The starting design is a 63-residue minibinder that lays two helices, joined by a loop, against an HPP family protein from Bradyrhizobium.

Target sequence: MYEFLQETVANNMTKSARSVAPEMTVGDLYRLFARDDYDAYPVLRDDVVVGFVTKLDALKTFAFTPDQMLPHYADRMGTTVDEIMSSEVIAVEPDVNLQRVLQLMVANRLKSLPVIDRYHHLLGIIAREDVMRALARCTKRQAPSFVPCETARRLRLV

Starting design: MSEKEELLEELKELLENSKLVVELVSEEPDSKDFDKEEIKKIKKYYKKNIKHYKEYIKILENQ

Predicted complex (target, then binder):
Amino acid sequence: MYEFLQETVANNMTKSARSVAPEMTVGDLYRLFARDDYDAYPVLRDDVVVGFVTKLDALKTFAFTPDQMLPHYADRMGTTVDEIMSSEVIAVEPDVNLQRVLQLMVANRLKSLPVIDRYHHLLGIIAREDVMRALARCTKRQAPSFVPCETARRLRLV
Amino acid sequence: MSEKEELLEELKELLENSKLVVELVSEEPDSKDFDKEEIKKIKKYYKKNIKHYKEYIKILENQ
Repeated sequence: MYEFLQETVANNMTKSARSVAPEMTVGDLYRLFARDDYDAYPVLRDDVVVGFVTKLDALKTFAFTPDQMLPHYADRMGTTVDEIMSSEVIAVEPDVNLQRVLQLMVANRLKSLPVIDRYHHLLGIIAREDVMRALARCTKRQAPSFVPCETARRLRLV
Repeated sequence: MSEKEELLEELKELLENSKLVVELVSEEPDSKDFDKEEIKKIKKYYKKNIKHYKEYIKILENQ
């Protein structure tokens, strides 16, 4: 646990993350998801993160009601990213610890977060797999005590 | 804050962070490059830690 608590976003993020434009159509977005092995894309306007779009957001464009609405496939494929994206972006800065990323991912059921600077420029993506790789590294480095030596010594009262 | 209260707070943080790890790794991996056996080892390790942190918290609260 303690080695993991020292891990930062900067040391574990993917730096060359792909992004999408707000004007991109859902049809083109769907092609990107089919080609790439990503769950989500940050949405950039003028190099600033303005949104976040997931596979689920794209799939919701084709959702049907129980009253049997016929899908208008051509109309739905012309819908734009800015119409379906989340404009409330949960993001982190590179100096943030992975423990904070873990909290955000679990609390919000997120698989990835954009990494941004203080001006909201995209620096990278931190994904669930990056957190899991860090956990694997820290767990593999033998942990003979599940508490710090000082904590264990303090527990031996008297 | 007393030394007992500081130690109790630290153990509670370790407990909560260990629970978050177990919750995160209990989902299926999205990438084929991540070893399922390694996931099992992480999960077992932090589940063991959770058990011990709970025991230590109980000991301190009974003093």

Binder helix 1 runs from target R154, past M1 and Y2, to a largely nonpolar patch around L102 and V106. The loop meets charged target residues, including K111 and E129, and helix 2 returns along target L135, T139, F146 and L155.

All structures and binding changes described here are computational predictions, untested by experiment. Each variant is made from and compared with the reference, the best design so far.

## Variant 1: L7E, L20I, V21L

Binder L7 rests against target R154 and L155, L20 against L102, Q103 and V106, and V21 against L135. Editing all three is computed to be unfavorable. No reliable pose emerges, but added charge and altered shapes may disturb the packing.

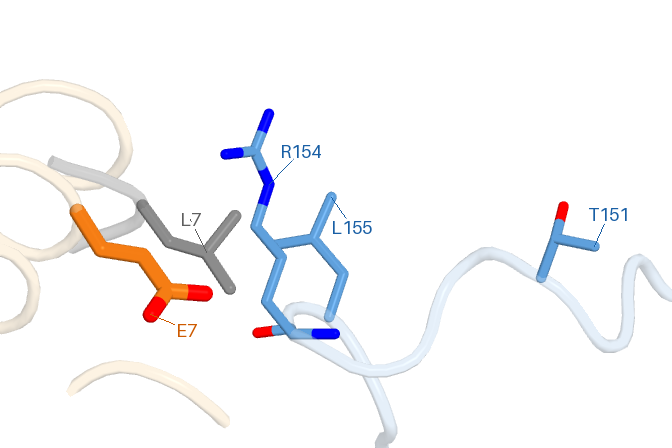
L7E near target T151, R154 and L155, with the old side chain gray, the new one orange and target residues blue. Throughout, dashed lines are the polar contacts of just the one model drawn; a bond that most other predictions lack is treated as absent in the text.

## Variant 2: E10N, L14F, D30V

Binder E10 hydrogen-bonds to target Y2 and T151 and pairs with R154. Binder L14 touches target M1 and Y2, while D30 pairs with target K111. Computed binding goes down, and the binder's placement is uncertain. Removing two salt bridges may contribute.

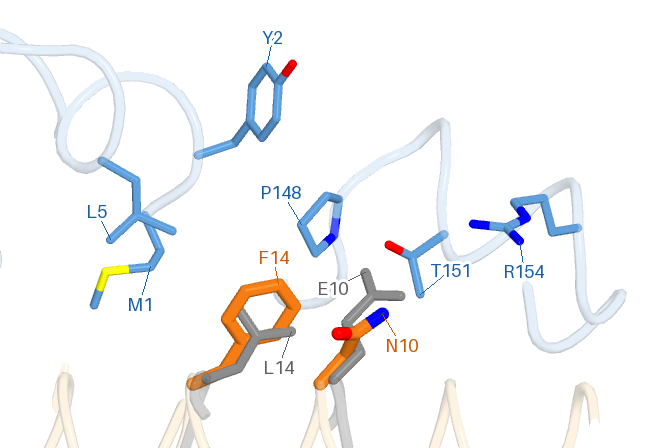
L14F and E10N near target M1, Y2, T151 and R154.

## Variant 3: E28V, Y46F

Binder E28 only grazes target R128, and Y46 lies against target M1 and L135. The result is a predicted loss. Without a dependable structure, the cause cannot be assigned to either edit.

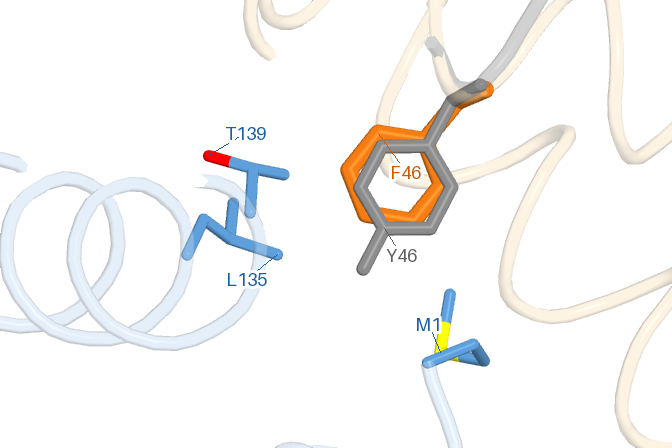
Y46F beside target M1, L135 and T139.

## Variant 4: E6R, L24E

Binder E6 scarcely reaches target R154, whereas L24 nestles among target L102, M105, V106, R128 and V131. The predicted effect is negative. The pose is unresolved, but burying a carboxylate among mostly nonpolar residues is a likely cost.

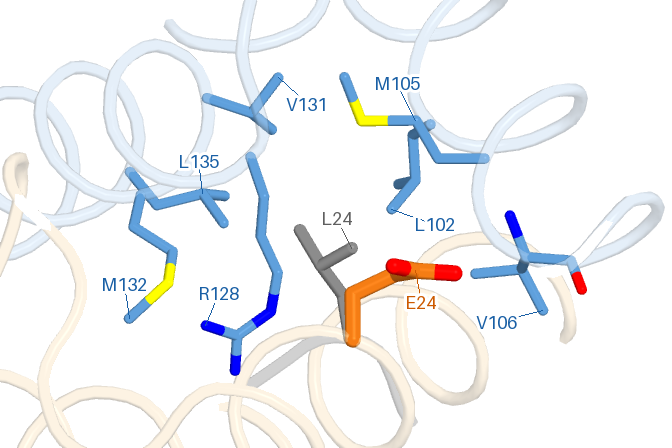
L24E, laid onto the reference pose, among target L102, M105, V106, R128 and V131.

## Variant 5: E27D, H52Q, Y56D

Binder E27 forms a salt bridge with target R128. Binder H52 and Y56 both touch target F146, with the tyrosine also covering V147 and L155. Computed binding falls, leaving no trustworthy pose. Small, charged aspartate probably cannot replace the aromatic ring's packing.

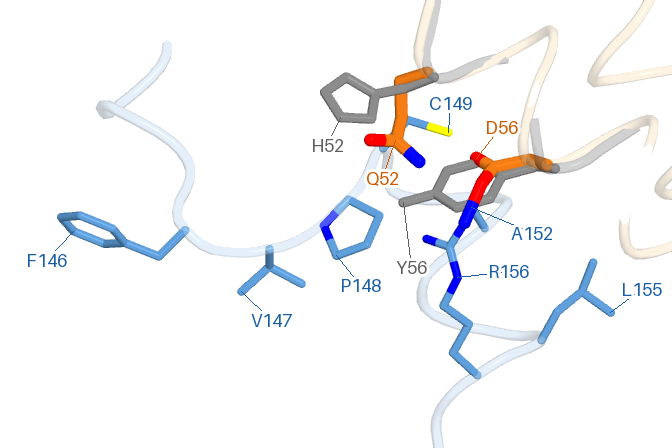
Y56D and H52Q near target F146, V147 and L155.

## Variant 6: Y46L, H52E

Binder Y46 contacts target M1 and L135, and H52 contacts target F146. This pair of edits is computed to be unfavorable, so the starting design remains the reference. Losing two rings may weaken packing, though the new contacts are uncertain.

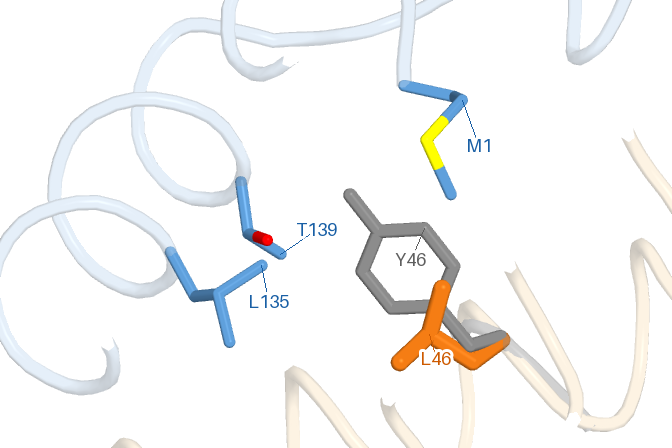
Y46L, laid onto the reference pose, beside target M1, L135 and T139.

## Variant 7: E13F, L14F, K41H

Binder E13 and K41 have no persistent target partners, while L14 touches target M1 and Y2. A predicted gain makes this variant the reference.

F13 now meets target L5 and Q99, F14 adds target L5 and P148, and H41 reaches target T139. The broader nonpolar coverage plausibly outweighs the loss of binder E10's salt bridge. L14F also appears in variant 2, a reminder that a group's outcome need not describe each member.

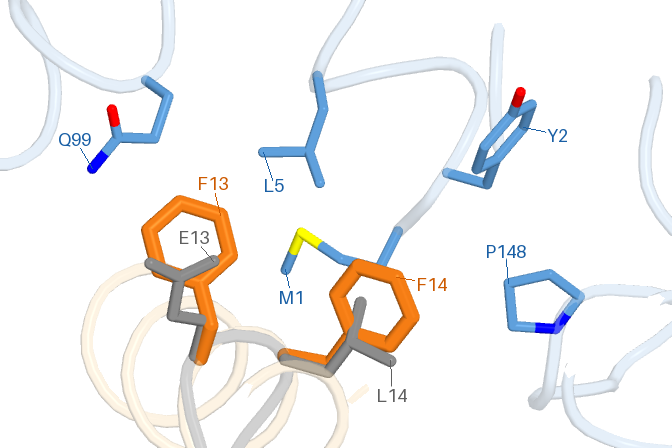
L14F and E13F among target M1, Y2, L5, Q99 and P148.

## Variant 8: K43I, N49A

Binder K43 makes no lasting target contact, and N49 now only brushes target S145 and F146. The predicted effect is strongly positive, and both edits carry forward.

A49 settles against target F146, while I43 stays out of contact. Elsewhere, binder F14 gains target V147, and V25 gains target M132. Small, helix-favoring alanine may let the binder seat better, although its share of the gain is not isolated.

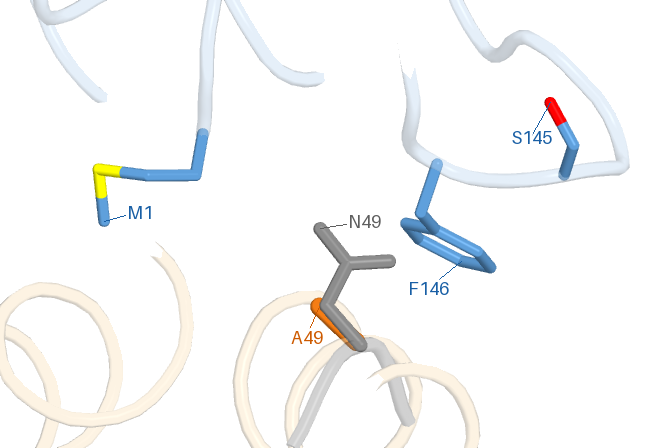
N49A near target M1, S145 and F146.

## Variant 9: H41T, Y45Q, Y53I, Y56W

Binder H41 hydrogen-bonds to target T139, and Y45 covers target T139, Q142 and F146. Binder Y53 and Y56 hydrogen-bond to the target backbone at F146 and S145, respectively. Computed binding drops sharply, with no convincing pose. Replacing three tyrosines together probably disrupts both packing and hydrogen bonding along this target loop.

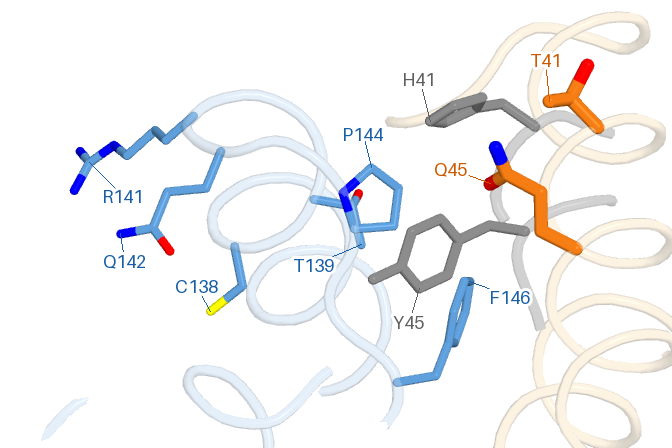
Y45Q and H41T near target T139, Q142 and F146.

## Variant 10: L20I, H41N, Y46T

Binder L20 sits on target L102, Q103 and V106, H41 bonds to T139, and Y46 lies on M1 and L135. The predicted loss is large. Placement is uncertain, but threonine likely underfills the ring's space, and two new beta-branched residues may destabilize the helices.

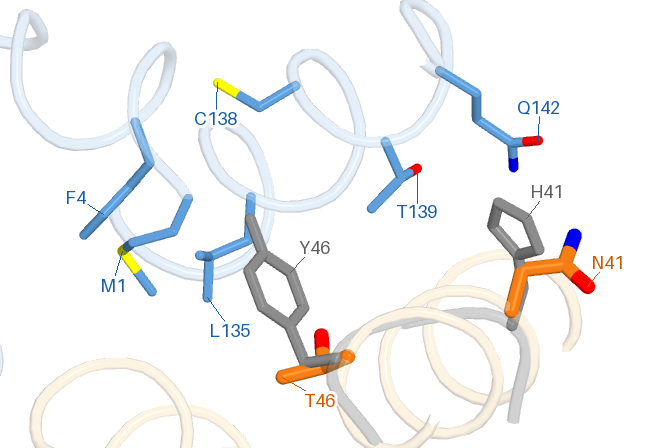
Y46T and H41N, laid onto the reference pose, near target M1, L135 and T139.

## Variant 11: V21I

Binder V21 touches target L135. Adding one carbon is computed to be unfavorable, even though I21 also reaches target M1, F4 and L102. The contacts alone do not explain this result; the site may be too tight for isoleucine.

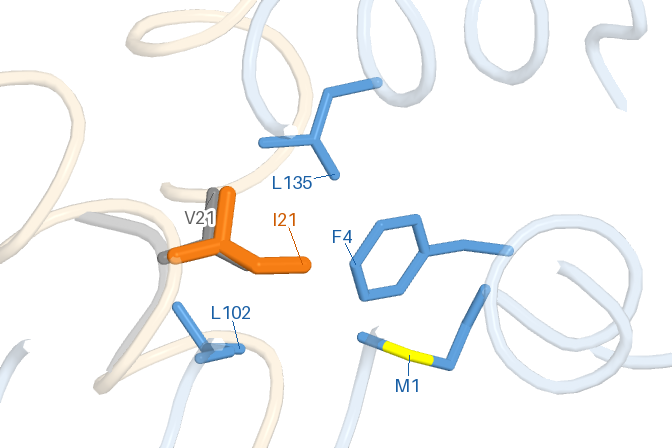
V21I among target M1, F4, L102 and L135.

## Variant 12: V21I, H52K

The reference still has V21 against target L135 and H52 against target F146. The predicted effect is negative, and neither edit is kept. I21 makes the same extra contacts as before, and K52 retains target F146. Given variant 11, isoleucine is the likelier cause.

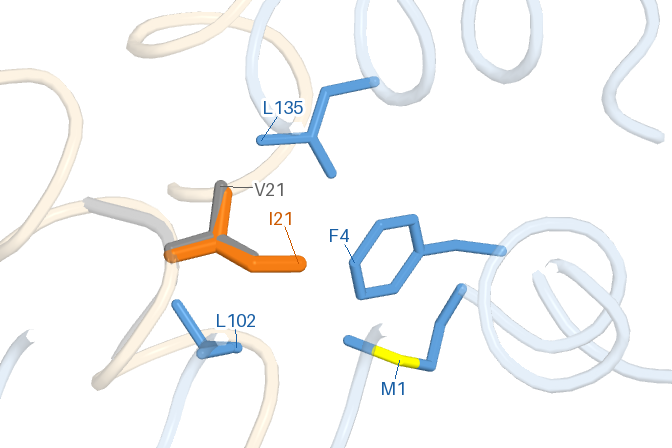
V21I in this variant, with target M1, F4, L102 and L135.

## Variant 13: E10Q, D33E, Y46F, K48R

Binder E10 hydrogen-bonds to target T151, and D33 lies near the like charges of target D37 and E129. Binder Y46 touches target M1 and L135, and K48 touches target F146. Computed binding goes up, and all four edits enter the reference.

Q10 and R48 keep the same partners, E33 forms a salt bridge with target R133, and F46 adds target C138 and T139. Exchanging repulsion for attraction is a plausible explanation, although the edits' contributions cannot be separated.

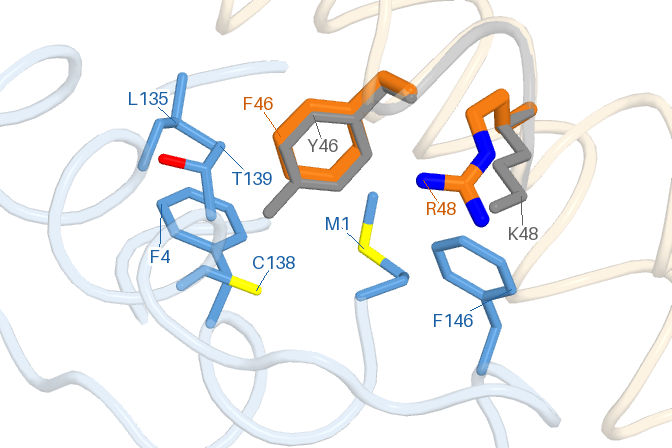
Y46F and K48R near target M1, L135, C138, T139 and F146.

## Variant 14: E6Q, E23Q, H52N, Y56F

Binder E6 now pairs with target R154, E23 touches V106, and H52 touches F146. Binder Y56 bonds to the backbone of target S145 and covers V147, L155 and L157. The combination is computed to be strongly unfavorable.

Q23 keeps its contact, but Q6 loses the salt bridge, N52 merely skims target S145, and F56 retains only target V147. Even conservative edits can remove a charge or a hydroxyl, and these losses probably accumulate.

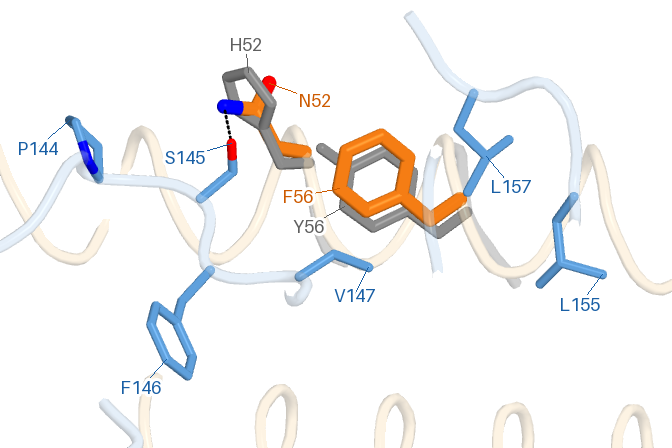
Y56F and H52N near target S145, F146, V147, L155 and L157.

## Variant 15: E28V

Binder E28 now forms a salt bridge with target K111 and a backbone hydrogen bond with target R128. The edit brings a predicted gain and is retained.

V28 lies against target R128 and M132, suggesting that nonpolar packing is worth more here than the salt bridge. The loss in variant 3, which shares this edit, may reflect its companion edit or the earlier background.

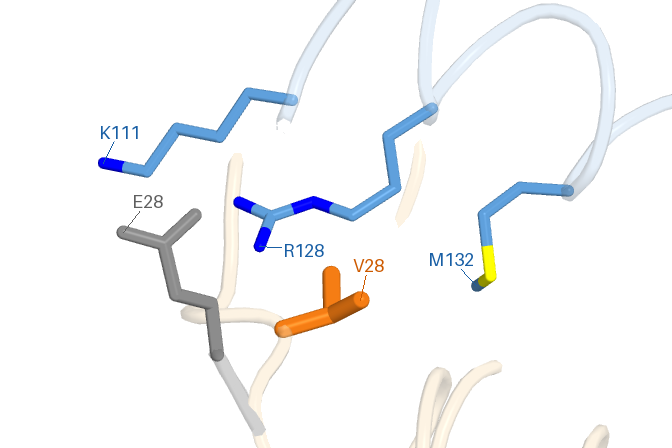
E28V beside target K111, R128 and M132.

## Variant 16: H52K

In the reference, binder H52 touches target P144 and S145. Computed binding is essentially unchanged, and histidine stays. K52 contacts target F146 instead, apparently an even exchange.

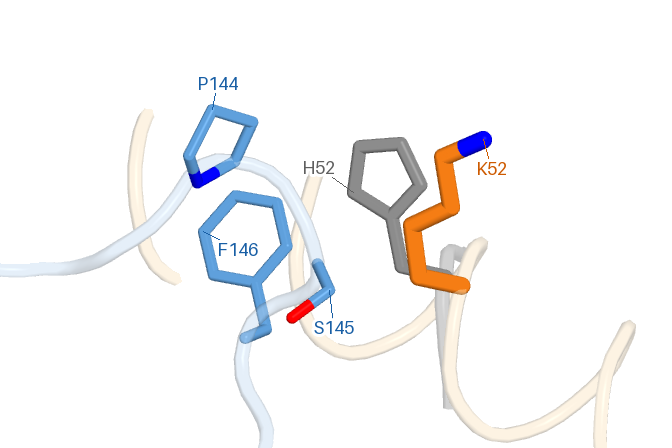
H52K beside target P144, S145 and F146.

## What the target favors

The best design is variant 15, with a large predicted gain over the start and a confidently modelled interface. It carries E10Q, E13F, L14F, E28V, D33E, K41H, K43I, Y46F, K48R and N49A.

Final design: MSEKEELLEQLKFFLENSKLVVELVSEVPDSKEFDKEEIKHIIKYFKRAIKHYKEYIKILENQ

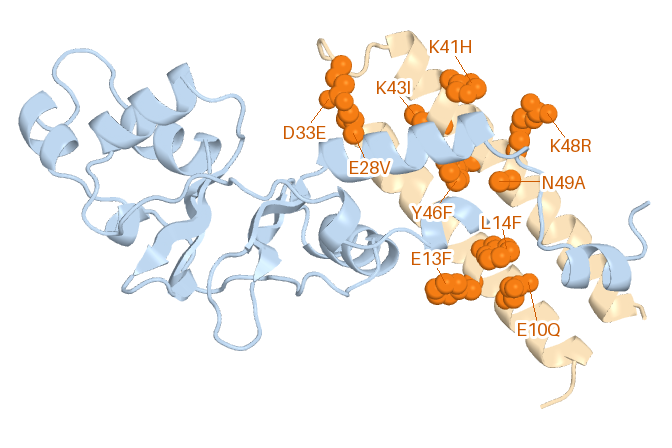
The final complex, with the target pale blue, the binder pale orange and side chains that differ from the start as orange spheres.

On helix 1, the predictions favor aromatic residues at 13 and 14 against the target's N-terminal region, leucines at 20 and 24 against target L102 and V106, and compact valine at 21. Binder Q10 and N17 supply hydrogen bonds to target T151 and Q99. In the loop, the predictions favor valine at 28 beside target M132 and glutamate at 33 within reach of target R133.

On helix 2, they favor an aromatic ring at 46, a small residue at 49, and tyrosines at 45, 53 and 56, with Y45 and Y56 bonding to the target backbone. Position 52 accepts histidine or lysine.

The predictions argue against enlarging V21, placing acidic residues at packing positions 7, 24 or 56, and stripping helix 2 of its rings. Only positions 21, 28 and 52 are tested alone, so the other preferences are inferred from grouped edits and modelled contacts.